# A nanobody against Klebsiella oxytoca ribosome hibernation promoting factor

The target was ribosome hibernation promoting factor from Klebsiella oxytoca, a protein that helps hold bacterial ribosomes in an inactive state. The site was a largely helical surface where hydrophobic side chains lay among charged ones.

Target sequence: MQLNITGHNVEITPAMRDFVTAKFSKLEQFFDRINQVYIVLKVEKVTQIADANLHVNGGEIHASAEGQDMYAAIDGLIDKLARQLTKHKDKLKQH

Starting binder, a nanobody (VHH) of 115 residues: QLQLVESGGGLVQAGGSMRLSCAASRNVRIFYNGWHRQAPGKQRELVAKILGDLIDYADSVKGRFTISRDNTKNTVYLQMNSLKVEDTAVYYCAADPYPNTREYWGQGTQVTVSS

Predicted complex (target, then binder):
């Protein structure tokens, strides 16, 4: 898995990078064909936004979440990705 | 700090069933839960893991063990059926809460399966 993190109007601190990396590492334990992950962490006015595109076997998965702080936004993003990965995994089991 | 408390372990005959519980000490949202076990003289091994609706098991327990989670109680369960002597181990609960990435561990509960 390749993880790419970009900031828009926000400095990506080592702590943020570690947080994102750790969460996606746990997620990858359930879905072993995540090829690339593109994450954009951005601030628009007062809104903290976390976006991700995942390139997986069988397609792409996109999710976006916002929060009052960036860690809350990232947590929400992971939650949405877990739900979408579950749906993707179920679709691959169907014929 | 988050503390995890395992319960439900003990002595059971081969072929029997047992349910382990792991409760978090405070009401926080848990991102990831895992059950691990360590038999005497062996390395600790993953038994079951859950993240949202994603669930996975070690091959040695598939079809016999079921992990589940009650988010309203911040409790994860391991239902163990068709127990074998080789399932004898100390079972450990692990949790990775929101918003923290630190993995927390319980102190373990002994499960002993007699023939």
């Amino acid at each position: 898995m390749q993880l790419n993190i970009t900031g828009h109007n926000v400095e990506i601190t080592p702590a943020m990078r570690d947080f994102v990396t750790a969460k996606f590492s746990k997620l990858e334990q359930f879905f072993d064909r995540i090829n690339q992950v593109y994450i954009v962490l951005k601030v628009e006015k007062v809104t903290q936004i976390a976006d991700a595109n995942l390139h997986v076997n069988g397609g792409e998965i996109h999710a976006s979440a916002e929060g009052q702080d960036m860690y809350a936004a990232i947590d929400g993003l992971i939650d949405k990705l877990a739900r979408q990965l579950t749906k993707h995994k179920d679709k691959l089991k169907q014929h | 700090q988050l503390q995890l408390v395992e319960s439900g372990g003990g002595l059971v005959q081969a072929g029997g069933s047992m349910r382990l519980s792991c409760a978090a000490s405070r009401n926080v949202r848990i991102f990831y839960n895992g059950w691990h076990r360590q038999a005497p003289g062996k390395q600790r091994e993953l038994v079951a893991k859950i993240l949202g609706d994603l669930i996975d098991y070690a091959d040695s327990v598939k079809g016999r063990f079921t992990i589940s989670r009650d988010n309203t109680k911040n409790t994860v369960y391991l239902q163990m059926n068709s127990l074998k002597v080789e399932d004898t181990a100390v079972y450990y609960c692990a949790a990775d809460p929101y918003p923290n990435t630190r993995e927390y561990w319980g102190q373990g509960t002994q499960v002993t399966v007699s023939s």

All structures were computed, and the effect of each replacement was judged from a model's assessment of the interface, with nothing measured. Numbering ran sequentially along each chain and followed no antibody scheme.

At the start, the binder's CDR1 placed F31 against target K23, K26 and I78. CDR2 gathered around target F30 and reached T86, while CDR3 met target F19, A22, K23, K26 and D75. A script chose the replacements, and each trial was built on and compared with the best design so far, called the parent.

## CDR3 and CDR1 around target K23 and D75

Trial 1 tried Y98N in CDR3; binding dropped, according to the model. Binder Y98 had rested against target D75, and with the smaller asparagine the binder could not be placed reliably. The ring may have been an important support for this interface, but there were no dependable new contacts to examine. Y98 stayed.

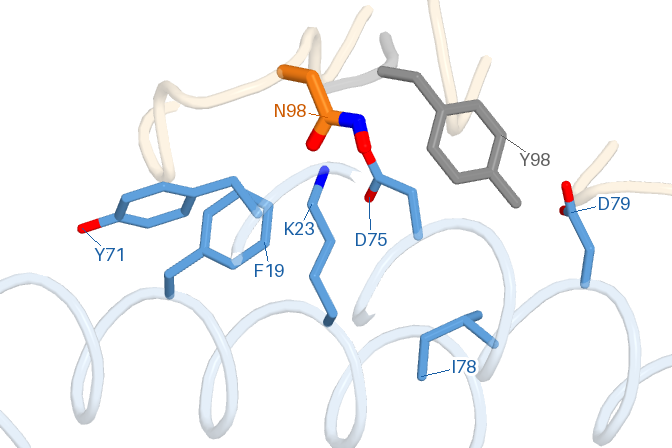
Y98N near target F19, K23, Y71, D75, I78 and D79, with the old side chain in gray, the new one in orange and target residues in blue. Each close-up shows one of several predicted models, with close polar atoms joined by dashes; the text goes by what most predictions agree on, which may be fewer bonds.

Judged against the parent, P99Y in trial 2 conferred greatly improved predicted binding. The CDR3 proline had lain against target F19. Tyrosine instead met target A72 and made a backbone hydrogen bond to D75, while neighbouring binder Y98 gained contact with target D79. Removing proline frees a backbone NH and relaxes the loop's geometry, and tyrosine adds a broad packing surface, so either effect could have contributed. P99Y was carried forward.

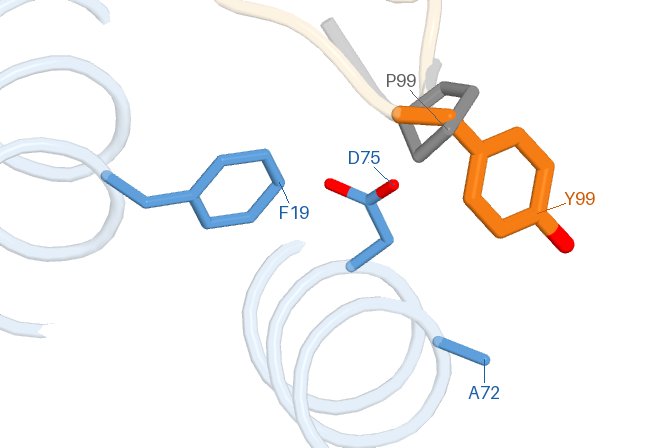
P99Y with target F19, A72 and D75.

With F31L, D96E and N100Y introduced in trial 3, the predicted affinity rose. In CDR1, leucine kept the phenylalanine's contacts with target K23 and I78 and exchanged K26 for D79. In CDR3, D96 had formed a salt bridge with target K26, and the longer glutamate reached both K23 and K26. Binder position 100 made a backbone hydrogen bond to target K23 before and after.

Elsewhere, binder L51 reached target I78, and binder D53 and L54 gained backbone hydrogen bonds to target T86. Binder Y98 lost target D79, and binder K49 lost its packing against target Q29. A better fit at 31 and fuller charge pairing at 96 were both plausible, but this trial could not divide the credit. All three replacements entered the parent.

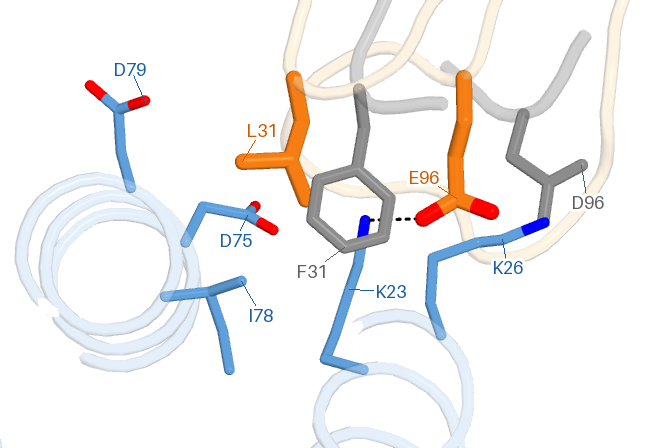
F31L and D96E with target K23, K26, D75, I78 and D79.

Trial 4 repeated Y98N on the new parent, and the predicted change in binding was essentially nil. Tyrosine had covered target D75 and G76, whereas asparagine kept only D75. The replacement that had unsettled the starting design was now tolerated, perhaps because the intervening changes had given the binder other supports. The parent retained Y98.

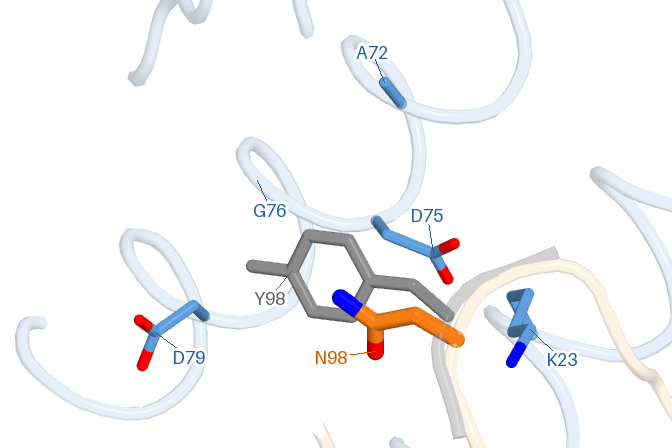
Y98N with target K23, A72, D75, G76 and D79.

## CDR2 beside target F30

The I55A mutant of trial 5 was expected to bind slightly more tightly than the parent. Binder I55 had only grazed target F30, and alanine was similarly marginal, brushing F30 and K89. These contacts did not explain the small gain. I55A was carried forward.

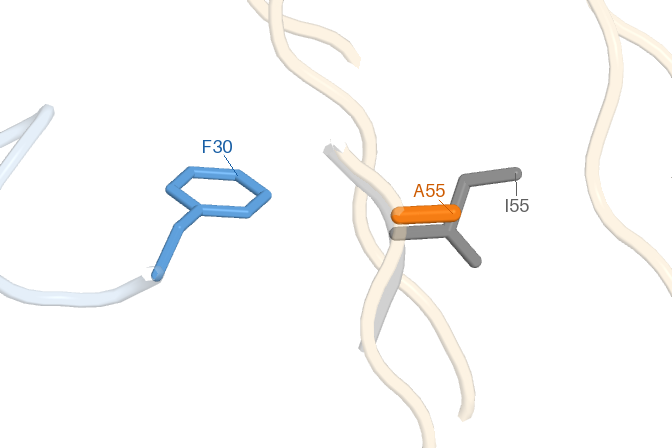
I55A beside target F30.

Trial 6 tried K49Y; modelled binding dropped sharply. Binder K49 had lain along target F30 and donated a hydrogen bond to the backbone of Q29. Tyrosine kept the F30 contact but lost the bond. CDR1 loosened too, with L31 leaving target K23 and D79, and Y32 leaving target K26. Lysine's flexible stem and terminal amine probably suited this spot in a way that a rigid ring could not. K49 stayed.

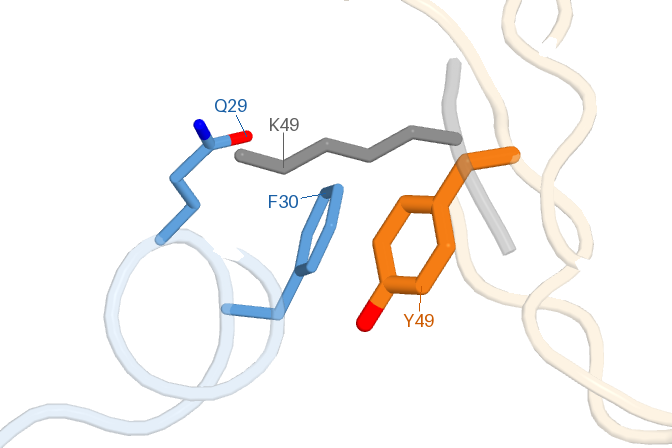
K49Y with target Q29 and F30.

## The three loops across the helical face

Judged against the parent, L31F, D53E and Y100S in trial 7 diminished predicted binding. Phenylalanine at binder position 31 regained target K26 at the expense of D79, and binder L51 lost target I78. In CDR2, D53 had formed a salt bridge with target R83 and both touched and hydrogen-bonded to T86. Glutamate carried the same charge but found no lasting partner, suggesting that length mattered there. Binder S100 preserved the backbone bond to target K23. This trial alone could not assign the loss to any one replacement, and none was kept.

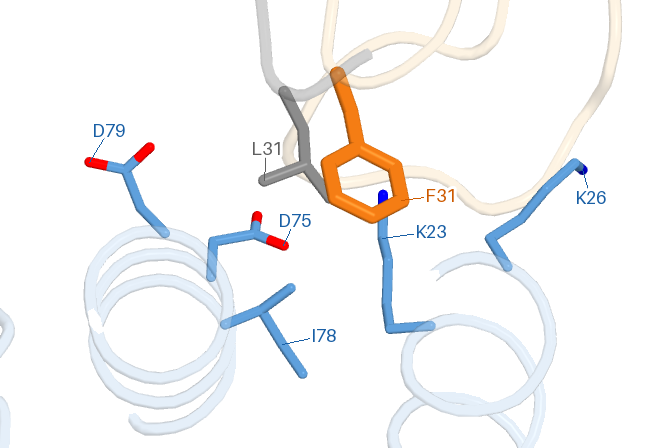
L31F with target K23, K26, D75, I78 and D79.

With A55P, P97L and Y100S introduced in trial 8, the computed affinity fell steeply. Proline at 55 lost the alanine's faint contacts with target F30 and K89, while binder positions 97 and 100 both kept their backbone hydrogen bonds to target K23. Farther away, binder L31 came off target I78 and D79, and binder L51 off target K26. Adding a proline to CDR2 and removing one from CDR3 may have reshaped the loops, although the individual effects were unresolved. The parent was unchanged.

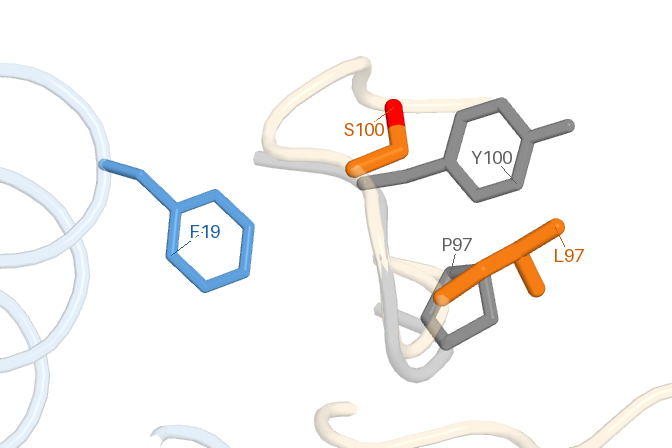
Y100S and P97L with target F19.

For L54M in trial 9, the predicted change in binding was a slight decrease. The CDR2 leucine had spanned target F30, A82 and L85, with a backbone hydrogen bond to T86. Methionine kept F30 but otherwise lay against K89 and the target's own F31, without that bond. Branched leucine seemed to fit this hydrophobic patch a little better than the longer, more flexible chain, and it was retained.

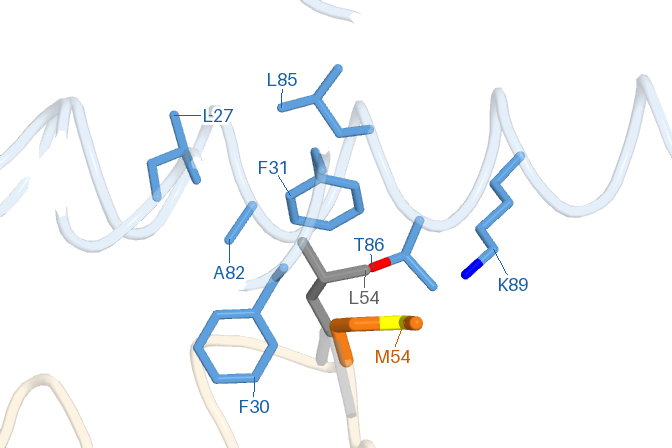
L54M with target L27, F30, F31, A82, L85, T86 and K89.

The L31W mutant of trial 10 was expected to bind far less tightly than the parent. Like phenylalanine, tryptophan touched target K23, K26 and I78 and gave up the leucine's contact with D79. Binder L51 meanwhile lost target K26, L27 and I78. The bulky indole probably kept this CDR2 leucine from settling against the helices, so a larger hydrophobic residue cost packing next door. L31 stayed.

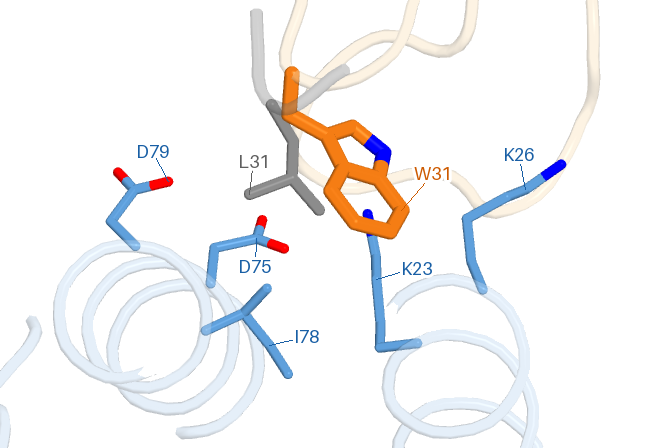
L31W with target K23, K26, D75, I78 and D79.

Trial 11 tried Y100I in CDR3; binding slipped slightly in the model. Both residues made the backbone hydrogen bond to target K23, as asparagine and serine had. The losses appeared in CDR2, where D53 and L54 gave up some of their hold around target L85 and T86. The local contacts offered no explanation for the preference for tyrosine, which was kept.

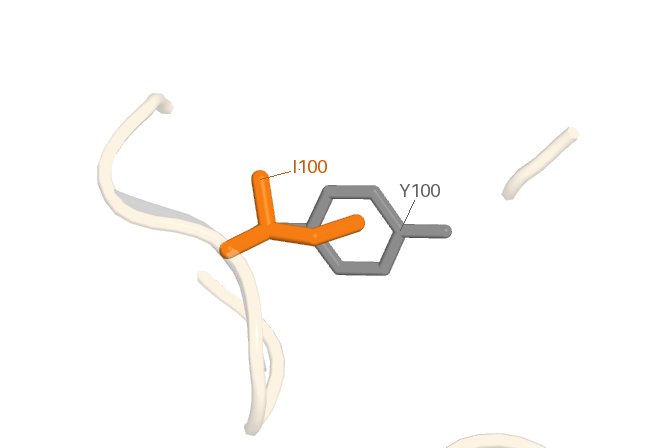
Y100I, with no target residue near enough to be drawn.

Judged against the parent, L31P, E96D and Y99R in trial 12 greatly diminished predicted binding. In the parent, L31 had touched target K23, I78 and D79, and E96 had paired with target K23 and K26. Binder Y99 had hydrogen-bonded to target Q68 and D69 and lain against D69, Y71 and A72, in addition to its backbone bond to D75. The variant gave no trustworthy binding arrangement, so there was no evidence that arginine paired with the nearby aspartates. With three well-connected positions changed together, the cause remained open, and the set was discarded.

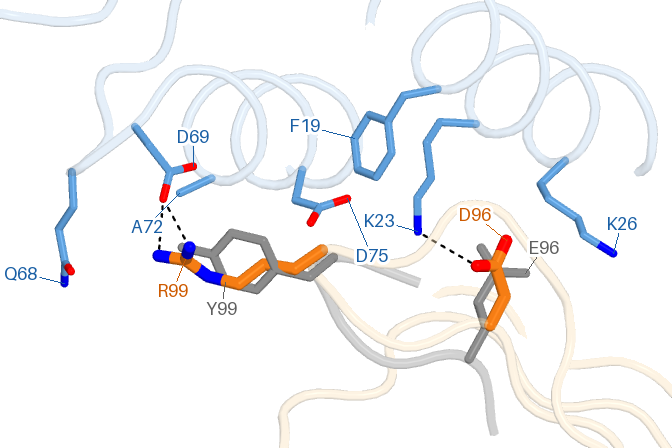
Y99R and E96D with target F19, K23, K26, Q68, D69, A72 and D75.

With D56L introduced in trial 13, the predicted affinity held about steady. This CDR2 aspartate had only skimmed target Q29 and F30, and leucine made firmer contact with F30. Nearby contacts were reshuffled: binder L51 gained target A82 but lost K26, and binder L54 lost target L85. The gains and losses may have cancelled. The parent kept D56.

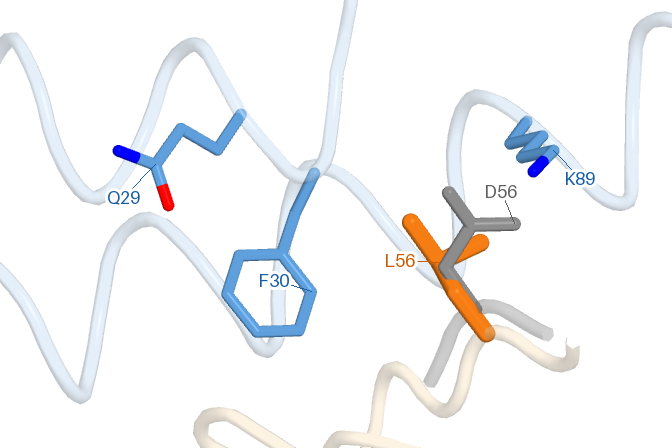
D56L with target Q29, F30 and K89.

For L31F alone in trial 14, the computed change in binding was a decrease. The ring again traded target D79 for K26, and binder L51 again lost target I78. The hydrogen bonds from binder K49 to target Q29 and from binder L54 to target T86 also disappeared. This isolated a preference for leucine, suggesting that position 31 had contributed to both the gain in trial 3 and the loss in trial 7. L31 stayed.

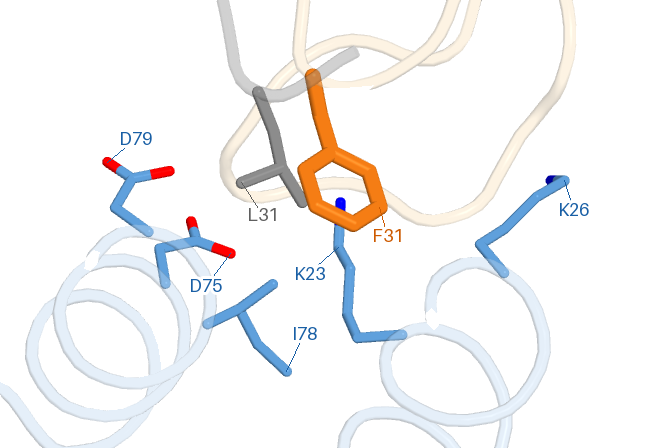
L31F among target K23, K26, D75, I78 and D79.

## Binder position 99, the target loop and the neighbouring helices

The L31Y, E96Y and Y99W mutant of trial 15 was expected to bind far less tightly than the parent. Binder Y31 added a hydrogen bond to the backbone of target K23, but like the other aromatics it exchanged D79 for K26, and binder L51 lost target I78. Binder Y96 lay against target A22 and K23 without the glutamate's salt bridges. Binder W99 kept target A72 and the backbone bond to D75 but lost Q68, D69 and Y71. Crowding at 31 and lost polar partners at 96 and 99 could each have contributed. None of the three was kept.

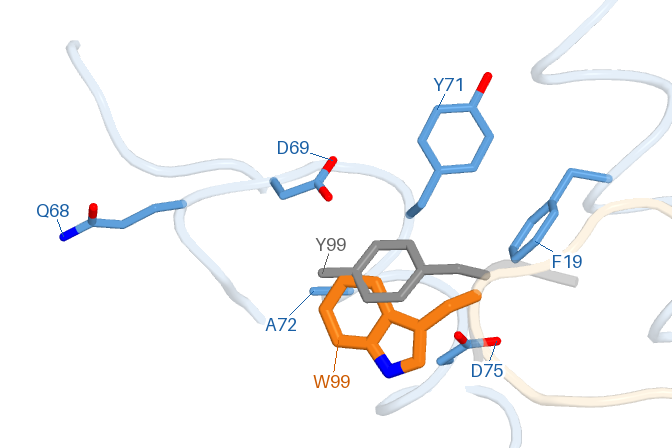
Y99W with target F19, Q68, D69, Y71, A72 and D75.

Trial 16 tried Y99P, a return to the starting residue; binding dropped sharply, according to the model. Tyrosine had linked the target loop at Q68 and D69 with the helix at Y71, A72 and D75. With proline, the binder's position became uncertain. This mirrored trial 2 and indicated that the other accepted replacements could not compensate for proline here. Y99 stayed.

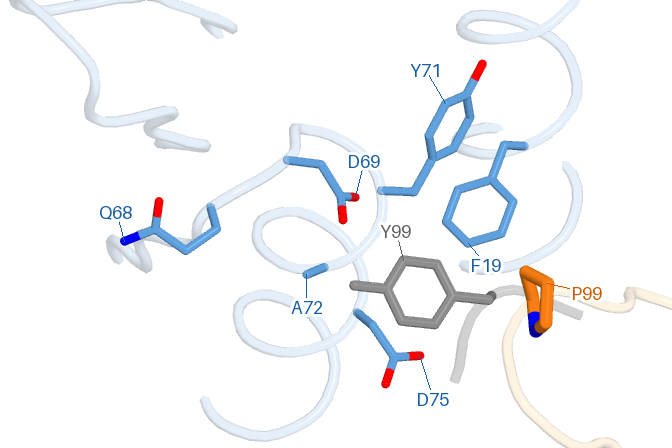
Y99P with target F19, Q68, D69, Y71, A72 and D75.

Judged against the parent, K49H, D53L and Y99T in trial 17 conferred much weaker predicted binding. The replacements removed the lysine that bonded to target Q29, the carboxylate that paired with target R83, and the ring that reached the target loop. No reliable complex emerged, so the new contacts were unknown and the loss could not be apportioned. The parent was retained.

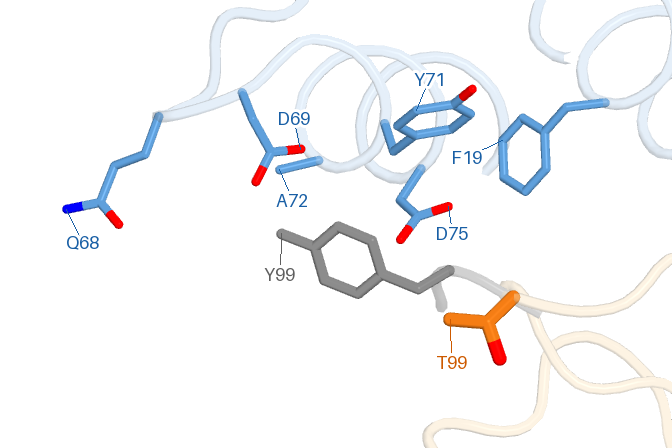
Y99T with target F19, Q68, D69, Y71, A72 and D75.

## The whole interface

The best design was the one formed in trial 5, carrying F31L, I55A, D96E, P99Y and N100Y. Its predicted binding was far better than that of the starting design, and its interface was modelled with confidence.

Final sequence: QLQLVESGGGLVQAGGSMRLSCAASRNVRILYNGWHRQAPGKQRELVAKILGDLADYADSVKGRFTISRDNTKNTVYLQMNSLKVEDTAVYYCAAEPYYYTREYWGQGTQVTVSS

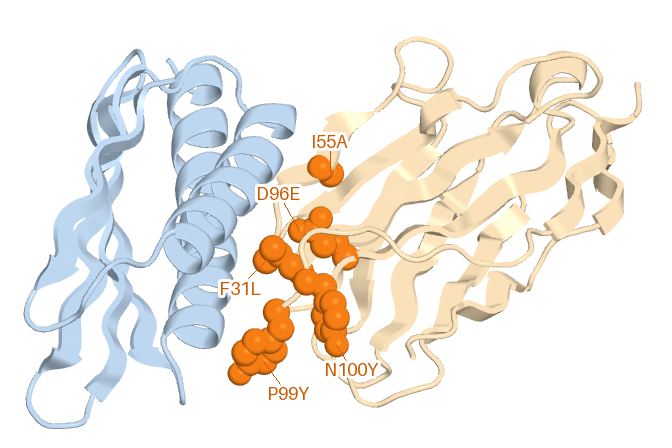
The final complex, with the target in pale blue, the binder in pale orange and the side chains that differ from the start as orange spheres.

The predictions most clearly favored tyrosine at binder position 99, where it combined packing with hydrogen bonds to target Q68 and D69, and leucine at 31, which appeared to leave room for binder L51 to share target I78. Around target F30, they favored a flexible hydrogen bond donor, lysine, at 49 and, mildly, leucine at 54 and alanine at 55. The favored design also matched the target's positive charges, with binder E96 facing K23 and K26, binder E103 facing K26 and binder D53 facing R83, although none of these was tested alone.

Binder position 56 tolerated leucine, 98 tolerated asparagine only in the later parent tested, and 100 bonded through its backbone with each side chain tried. The predictions argued against aromatics at 31, tyrosine at 49 and proline at 99. Less specifically, they disfavored combinations that rearranged the loops' prolines or stripped away the acidic partners of the target's lysines and arginine.